# Mutating a nanobody against a molybdopterin synthase subunit

The target is the molybdopterin synthase sulfur carrier subunit from Nitrososphaerota: MNQIKFFGNICNHNDKNNFSVDLANLSINQMLEILNTEYNVEQSILDKNNILIAINNVEISVLNNHDTIINSGDEISIISISHGG

The starting binder is a nanobody: QVQLQESGGGLVQPGGSLRLSCAASGSTSSIYVMGWYRQVPGKERELVATISLGGSTYFADSARGRFTISRGNAKNTVYLQMNNLKPEDTAVYYCWSYRITPRSGNTWGQGTQVTVSS

Modelled complex:
């Protein structure tokens, strides 16, 4: 089971800033696809230029970027980078 | 409930090719990701390749450039085309599927042996 936490404008139209889902063995790219298709997070919000992603407080740029594999128990933080804001 | 059946494993010479197939049956409408793991005796299973319903693929470094993955969406079938095979590709290959709805879950196949030997 994984915990996903949203920071910034990502959940402005959603009642939840975090939730639990099992994403073990999926890549970050596949997680973003699921968030868009199954959890109705708009693709523009999830654009790679608009967010930072960390696993257990380690930014994925230090790992394998969007090919990073999620493990069971990982906590995933998705942080909106507001431009001009 | 989902059942996965692999086929296409076998013995092949170095530099050769094999195509693995995996067919899903049962409650297949909720399968989001399908793919392949492999396991060498005495080592942990390692992820080889996956493909999502939306077409997003992942390849391990050991597979990138040599393997391709495709999915017959209407049949809930995944194919792994393995080219330029090497002895280190010898392993049991497991089909794997991931479901997000109605509840998230994983299903594994029984495995198919791939042996690359001169």
């Amino acid at each position: 089971m994984n915990q996903i936490k949203f920071f910034g404008n990502i959940c402005n139209h959603n009642d939840k800033n975090n939730f639990s889902v099992d994403l073990a063995n999926l890549s970050i790219n596949q997680m973003l696809e699921i968030l868009n298709t199954e959890y109705n997070v708009e693709q523009s919000i999830l654009d790679k230029n608009n967010i930072l992603i960390a696993i257990n407080n380690v930014e994925i740029s230090v790992l394998n970027n969007h090919d990073t594999i999620i493990n069971s128990g990982d906590e995933i933080s998705i942080i909106s980078i507001s431009h001009g804001g | 409930q989902v059942q996965l059946q692999e086929s296409g494993g076998g013995l092949v010479q170095p530099g050769g090719s094999l195509r693995l197939s995996c067919a899903a049956s049962g409650s297949t409408s909720s399968i989001y990701v399908m793919g392949w793991y492999r396991q060498v005796p005495g080592k942990e299973r390692e992820l080889v390749a996956t493909i999502s319903l939306g077409g997003s693929t992942y390849f391990a470094d050991s597979a990138r450039g040599r393997f391709t993955i495709s999915r017959g969406n209407a049949k809930n079938t995944v194919y792994l085309q393995m080219n330029n095979l090497k002895p280190e590709d010898t392993a049991v290959y497991y089909c794997w599927s991931y479901r997000i709805t109605p509840r998230s879950g994983n299903t594994w196949g029984q495995g198919t042996q791939v042996t690359v030997s001169s």

The site spans a target helix carrying N29, Q30, E33, I34, T37 and E38, the stretch from V21 to S27 leading into it, and loop residues D67 and I69. Initially, the nanobody's CDR1 and CDR2 loops meet the helix, CDR3 reaches from target D22 and L26 to the helix's far end, and the framework touches target N25, D67 and I69.

All structures and binding outcomes here are computed, not measured. Numbering is sequential along each chain rather than by an antibody scheme, and residues belong to the nanobody unless marked as the target's.

What is the expected effect of Y32F+V33L+Y58L+Y98W on the starting design? Binding is predicted to fall sharply. Y32 hydrogen bonds to target E33 and T37, Y98 bonds to the backbone of target D22, and V33 and Y58 rest against target L26 and I69, respectively. The candidate cannot be placed reliably on the target. Losing the tyrosine hydroxyls may matter, but no single mutation can be blamed.

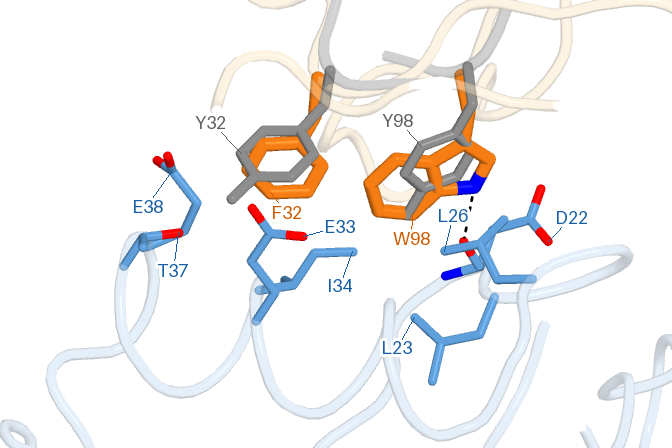
Y98W and Y32F near target D22, L26, E33 and T37, with old side chains gray, new ones orange and target residues blue. In every panel, a dashed line is a polar contact in that particular model; the text goes by what most predictions agree on, which may be fewer bonds.

Should we expect S52L+S104R to boost binding? No, expect a steep decline. S52 hydrogen bonds to target E33, which a leucine side chain cannot do, while S104 only grazes target D22. No dependable binding arrangement emerges, so the lost bond is just a plausible cause.

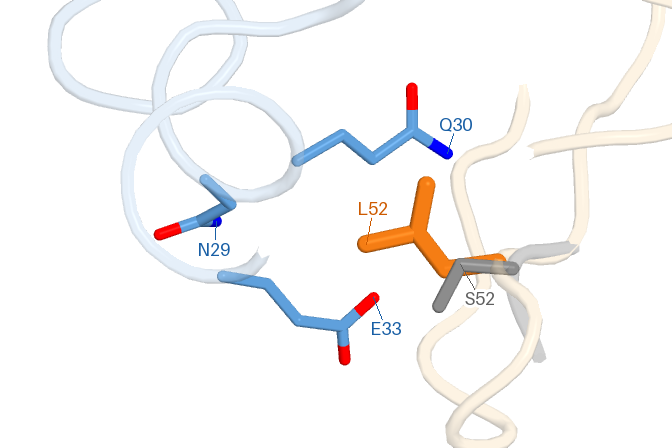
S52L overlaid on the earlier design's pose, beside target N29, Q30 and E33.

Is G54D likely to gain or lose affinity? It is predicted to lose a great deal. G54 lies at the fringe of target E33, so aspartate could bring two negative charges together. The candidate's placement is too uncertain to confirm that repulsion.

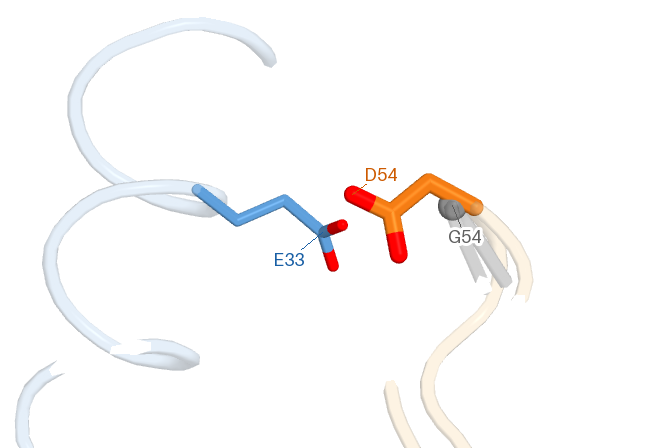
G54D overlaid on the earlier design's pose, beside target E33.

Would I100L be preferred over the starting design? Yes, it is predicted to bind better. In CDR3, isoleucine lies against target I34, E38 and Y39, and leucine keeps the contacts with I34 and E38. That alone does not explain the gain, though branching farther from the backbone may ease the fit. I100L is carried forward.

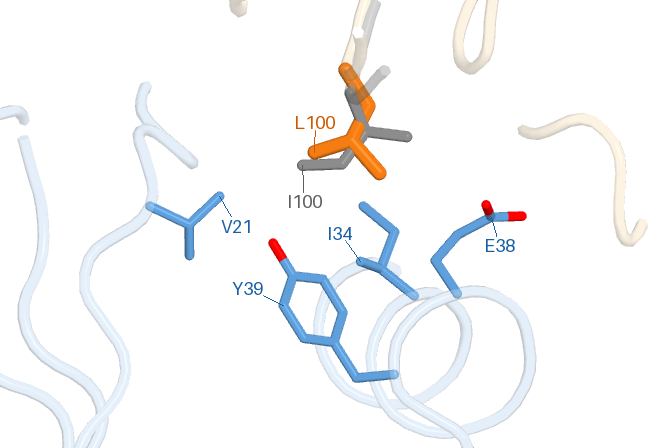
I100L among target V21, I34, E38 and Y39.

What should Y32R+T50S do to binding? The prediction is an improvement. Y32 lies along the helix and hydrogen bonds to target T37. Arginine gives up that bond but stays against target I34 and E38, forming a salt bridge with the latter. The smaller serine at 50 keeps threonine's bond to target Q30, which V33 now touches too. Charge pairing is an appealing explanation, although either mutation could contribute. Both join I100L in the best design so far.

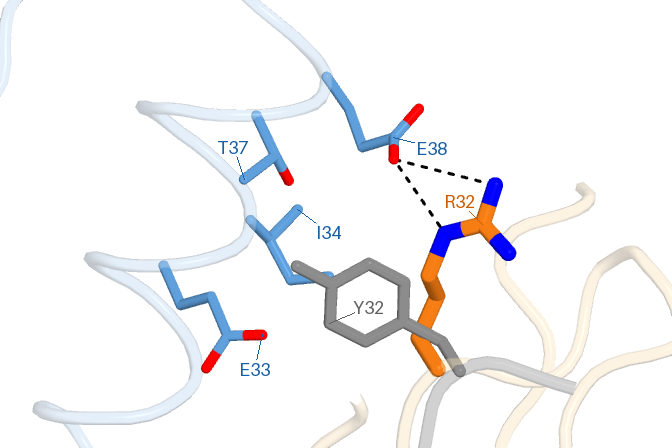
Y32R beside target E33, I34, T37 and E38.

Can we expect a boost from L53F+N106Y? No, expect a decline. Position 53 only brushes target E33 with either side chain. N106 hardly reaches target N25, whereas tyrosine hydrogen bonds to target D22 and the backbone of target A24. V33 loses target Q30, but the contacts are mostly gains and do not explain the result.

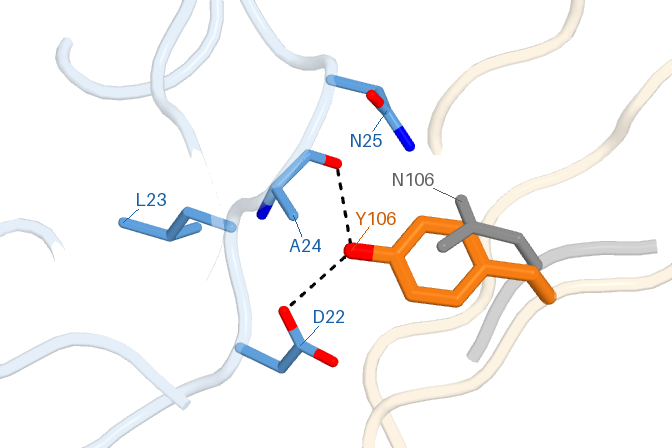
N106Y beside target D22, L23, A24 and N25.

Does R32Y+S50T+R99E+L100S stand to gain or lose affinity? A large loss is predicted. Restoring tyrosine removes the salt bridge to target E38, and serine at 100 loses leucine's contact with the same residue. Position 50 still bonds to target Q30, while 99 has no lasting contact either way. The backbones of G54 and S56 also lose their bonds to the helix, suggesting a looser hold all along it.

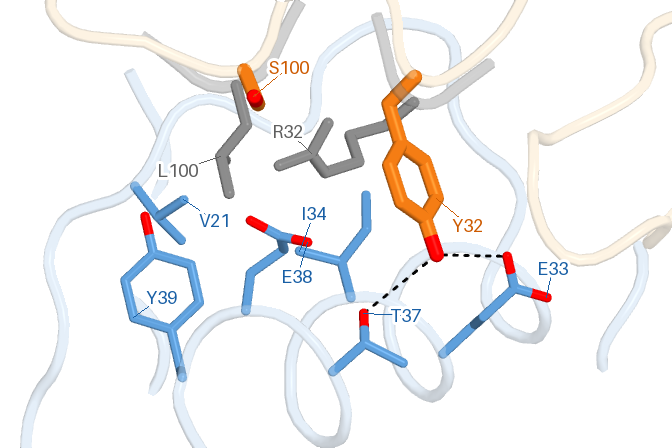
R32Y and L100S near target V21, E33, I34, T37 and E38.

Would Y58S be preferred over the best design so far? No, its modelled binding is much weaker. The CDR2 tyrosine lies against target S27 and I69. Serine hydrogen bonds to target S27 but no longer reaches I69, and the S56 backbone loses its bond to target Q30. A small polar group seems a poor substitute for a ring covering a hydrophobic surface.

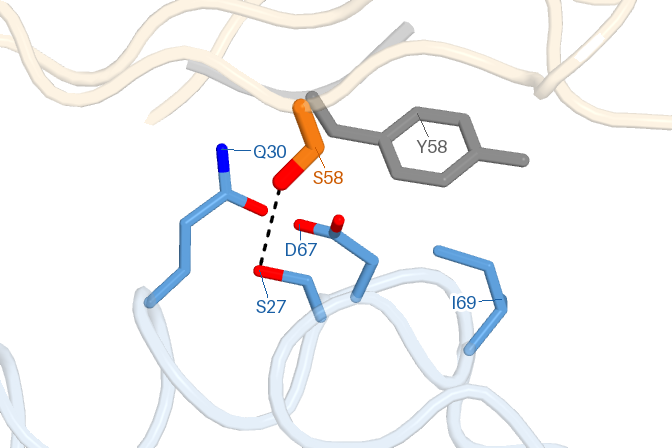
Y58S beside target S27, Q30, D67 and I69.

What outcome is expected for S50Y? Predicted binding is greatly diminished. S50 hydrogen bonds to target Q30, and tyrosine carries its hydroxyl much farther out on a bulky ring. Crowding is a reasonable guess, but there is no trustworthy complex to inspect.

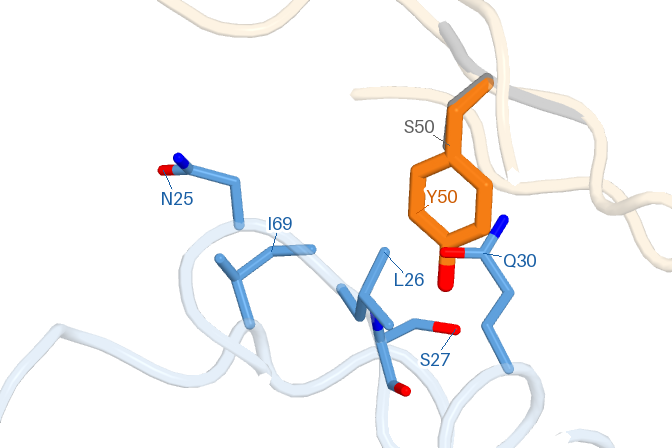
S50Y overlaid on the earlier design's pose, near target N25, L26, S27, Q30 and I69.

Should V33L+G54T strengthen binding? No, expect a large drop. Leucine touches target L26 and Q30 just as valine does. Threonine bonds to target E33 in place of glycine's backbone bond, and the S56 backbone lets go of target Q30. Extra bulk at either position may shift CDR2 against the helix.

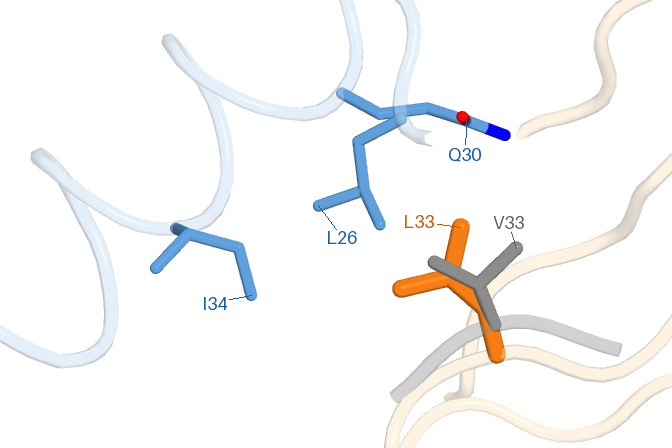
V33L beside target L26, Q30 and I34.

Is affinity likely to rise or fall with S50H? It is predicted to fall steeply, and the complex becomes uncertain. Histidine can form hydrogen bonds, but its ring may not fit where serine meets target Q30, echoing the tyrosine result.

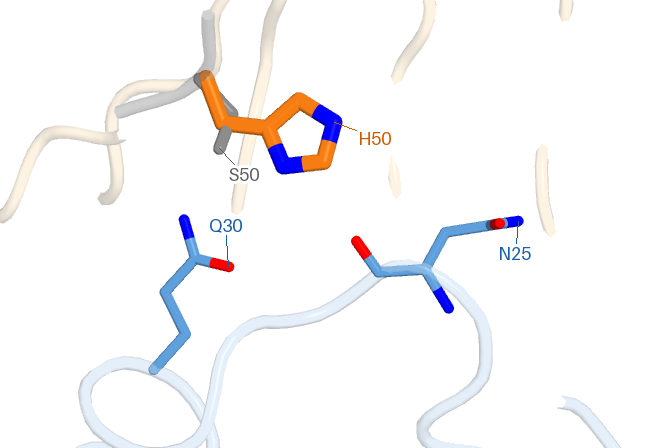
S50H beside target N25 and Q30.

Would S52V+G55D+T57D+L100W engage the target better? No, the best design so far is predicted to bind far better. Tryptophan reaches beyond leucine's contact with target E38 to target F19, V21, I34 and Y39. However, valine loses S52's bond to target E33, and the backbone bonds from G54 and S56 disappear. Positions 55 and 57 go from marginal contact to nothing steady, while D61 ends up near the like-charged target D67. Disrupting CDR2 and adding acids near an acidic surface may outweigh anything tryptophan offers.

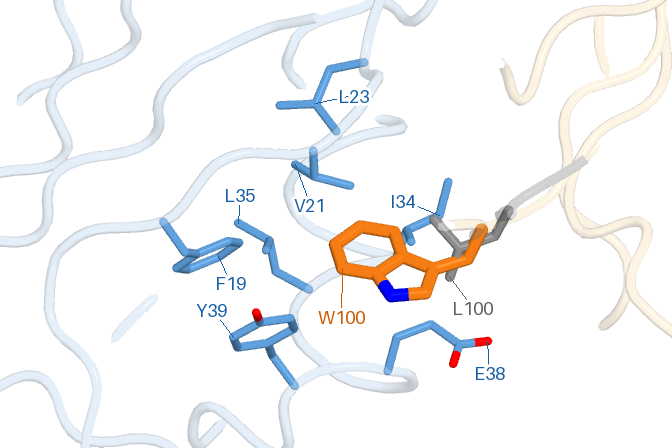
L100W among target F19, V21, I34, E38 and Y39.

What is the likely result of S50G? Computed binding is far weaker, with no reliable placement on the target. Glycine removes the hydroxyl that bonds to target Q30 and makes the backbone more flexible. Being small is apparently not enough here.

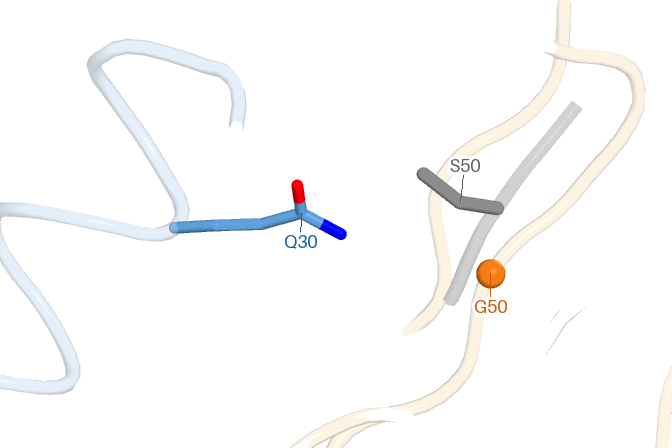
S50G beside target Q30.

Should we expect R32E to help? No, expect weaker binding. Arginine lies against target I34 and pairs with target E38, whereas glutamate puts a negative charge next to that acid. This isolated reversal supports the idea that charge matters at 32.

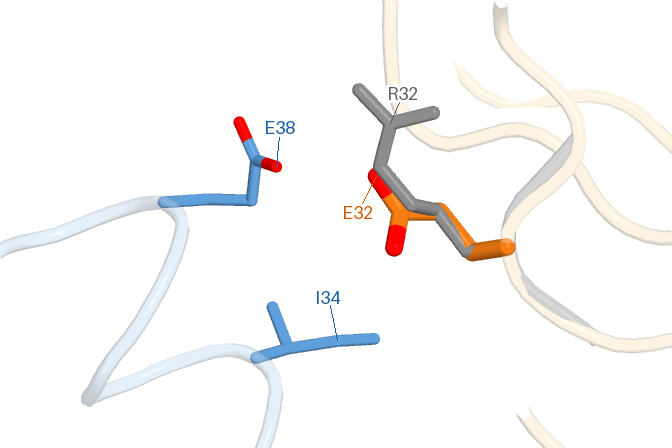
R32E beside target I34 and E38.

Will Y98K gain or lose affinity? Probably neither, as predicted affinity holds about level. Tyrosine bonds to the backbone of target D22 and leans on target L26. Lysine keeps the latter contact, forms a salt bridge with target D22 and bonds to the backbone of target A24. S56 gains helix contacts while V33 and L100 lose some, so the changes may cancel. Y98K is not kept.

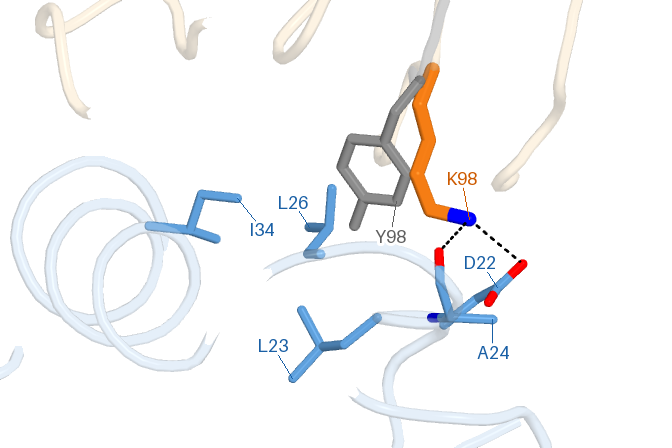
Y98K beside target D22, L23, A24 and L26.

Would G54D+Y58Q+Y98I+L100V be the better choice? No, its predicted binding is far poorer. The original residues meet target E33, I69, D22 and E38, respectively, and the new contacts cannot be assigned with confidence. The candidate repeats the unfavorable G54D and removes the ring at 58, so there are several possible causes.

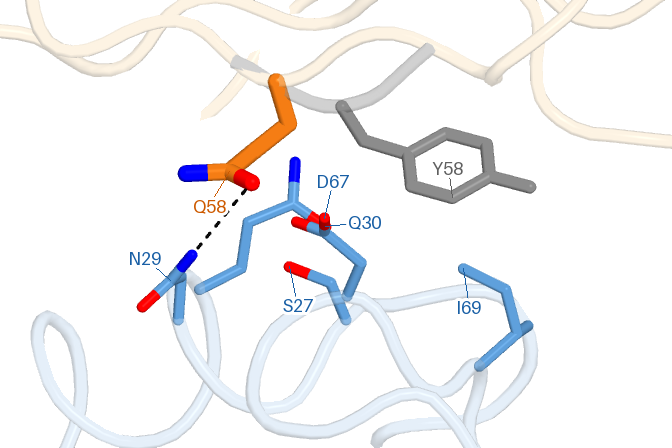
Y58Q near target S27, Q30, D67 and I69.

What can we expect from G54R+S56T+Y98H+R99E? Binding is predicted to improve. Arginine keeps glycine's backbone bond to target E33 and lays its side chain against target E33 and T37. Threonine keeps serine's backbone bond to target Q30, nestles against target N29 and Q30, and bonds to target E33. Histidine preserves tyrosine's contacts and adds target L23, while 99 still has no steady partner. L100 shifts from target E38 to target V21 and D22. Fuller coverage of the helix may explain the gain, though no mutation is isolated. All four are carried forward.

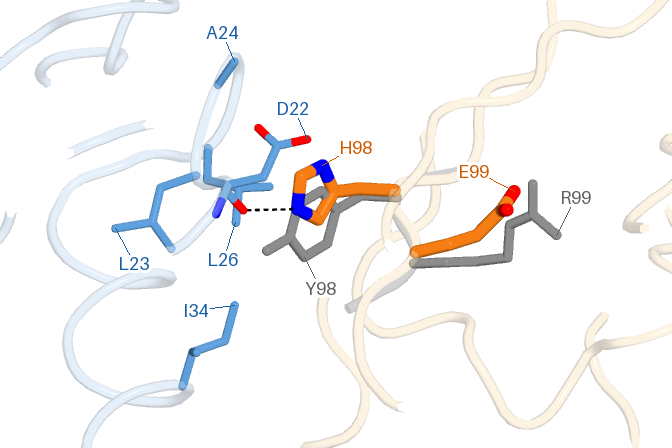
Y98H and R99E, with target D22, L23, A24 and L26.

Is a boost likely from S50Y+I51Y+T56E+S104R? No, expect a severe decline. Beforehand, S50, T56 and S104 hydrogen bond to target Q30, E33 and D22, respectively, and I51 skims target Q30. The candidate has no well-defined binding mode. S50Y is already damaging alone, and glutamate at 56 may add repulsion from target E33.

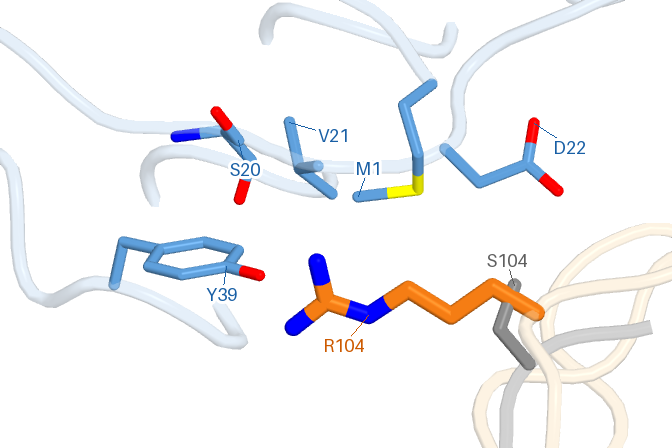
S104R overlaid on the earlier design's pose, near target S20, V21, D22 and Y39.

Is L53Y+T56L likely to gain or lose affinity? It is predicted to lose affinity. Position 53 remains at the edge of target E33. Leucine at 56 keeps the backbone bond to target Q30 but lacks threonine's hydroxyl for bonding to target E33. That may contribute, along with contacts lost by Y58, H98 and L100.

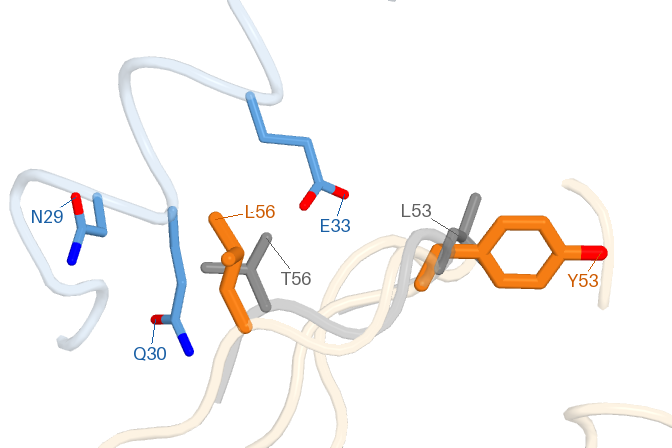
T56L and L53Y beside target N29, Q30 and E33.

The best design overall carries Y32R+T50S+G54R+S56T+Y98H+R99E+I100L and is predicted to bind far better than the start, with a confidently modelled interface.

Its sequence is: QVQLQESGGGLVQPGGSLRLSCAASGSTSSIRVMGWYRQVPGKERELVASISLRGTTYFADSARGRFTISRGNAKNTVYLQMNNLKPEDTAVYYCWSHELTPRSGNTWGQGTQVTVSS

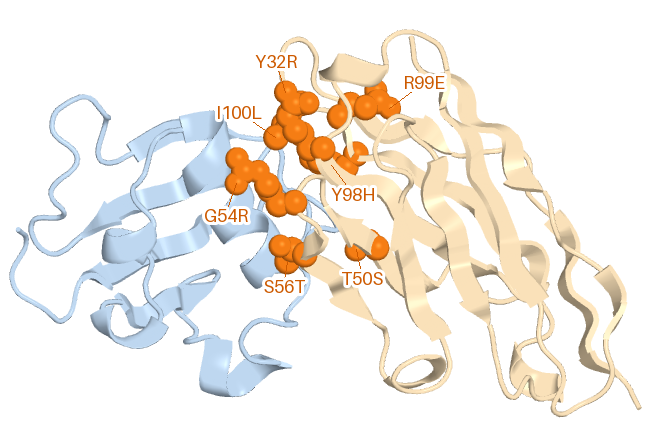
The final complex, with the target pale blue, the nanobody pale orange and side chains that differ from the start as orange spheres.

Against this target, the predictions favor meeting the acidic helix with positive charge and small hydroxyl groups. R32 pairs with target E38, R54 lies over target E33 and T37, and S50, S52 and T56 hydrogen bond to target Q30 and E33. Around them, the favored design has an aromatic ring at 58 over target I69, valine at 33 and tryptophan at 96 against target L26, and leucine at 100 near target V21 and I34. Position 98 accommodates tyrosine, lysine or histidine, each combining contact with target L26 and a polar link to target D22. Framework residues Y37, L47 and R64 complete the interface at target N25, I69 and D67.

The predictions argue against acids at 32 or 54, rings or glycine at 50, and shrinking Y58 to serine. Less directly, since the evidence comes from combined mutations, they discourage hydrophobic replacements at 52 and 56, and extra contacts gained at the expense of CDR2's hydrogen bonds to the helix.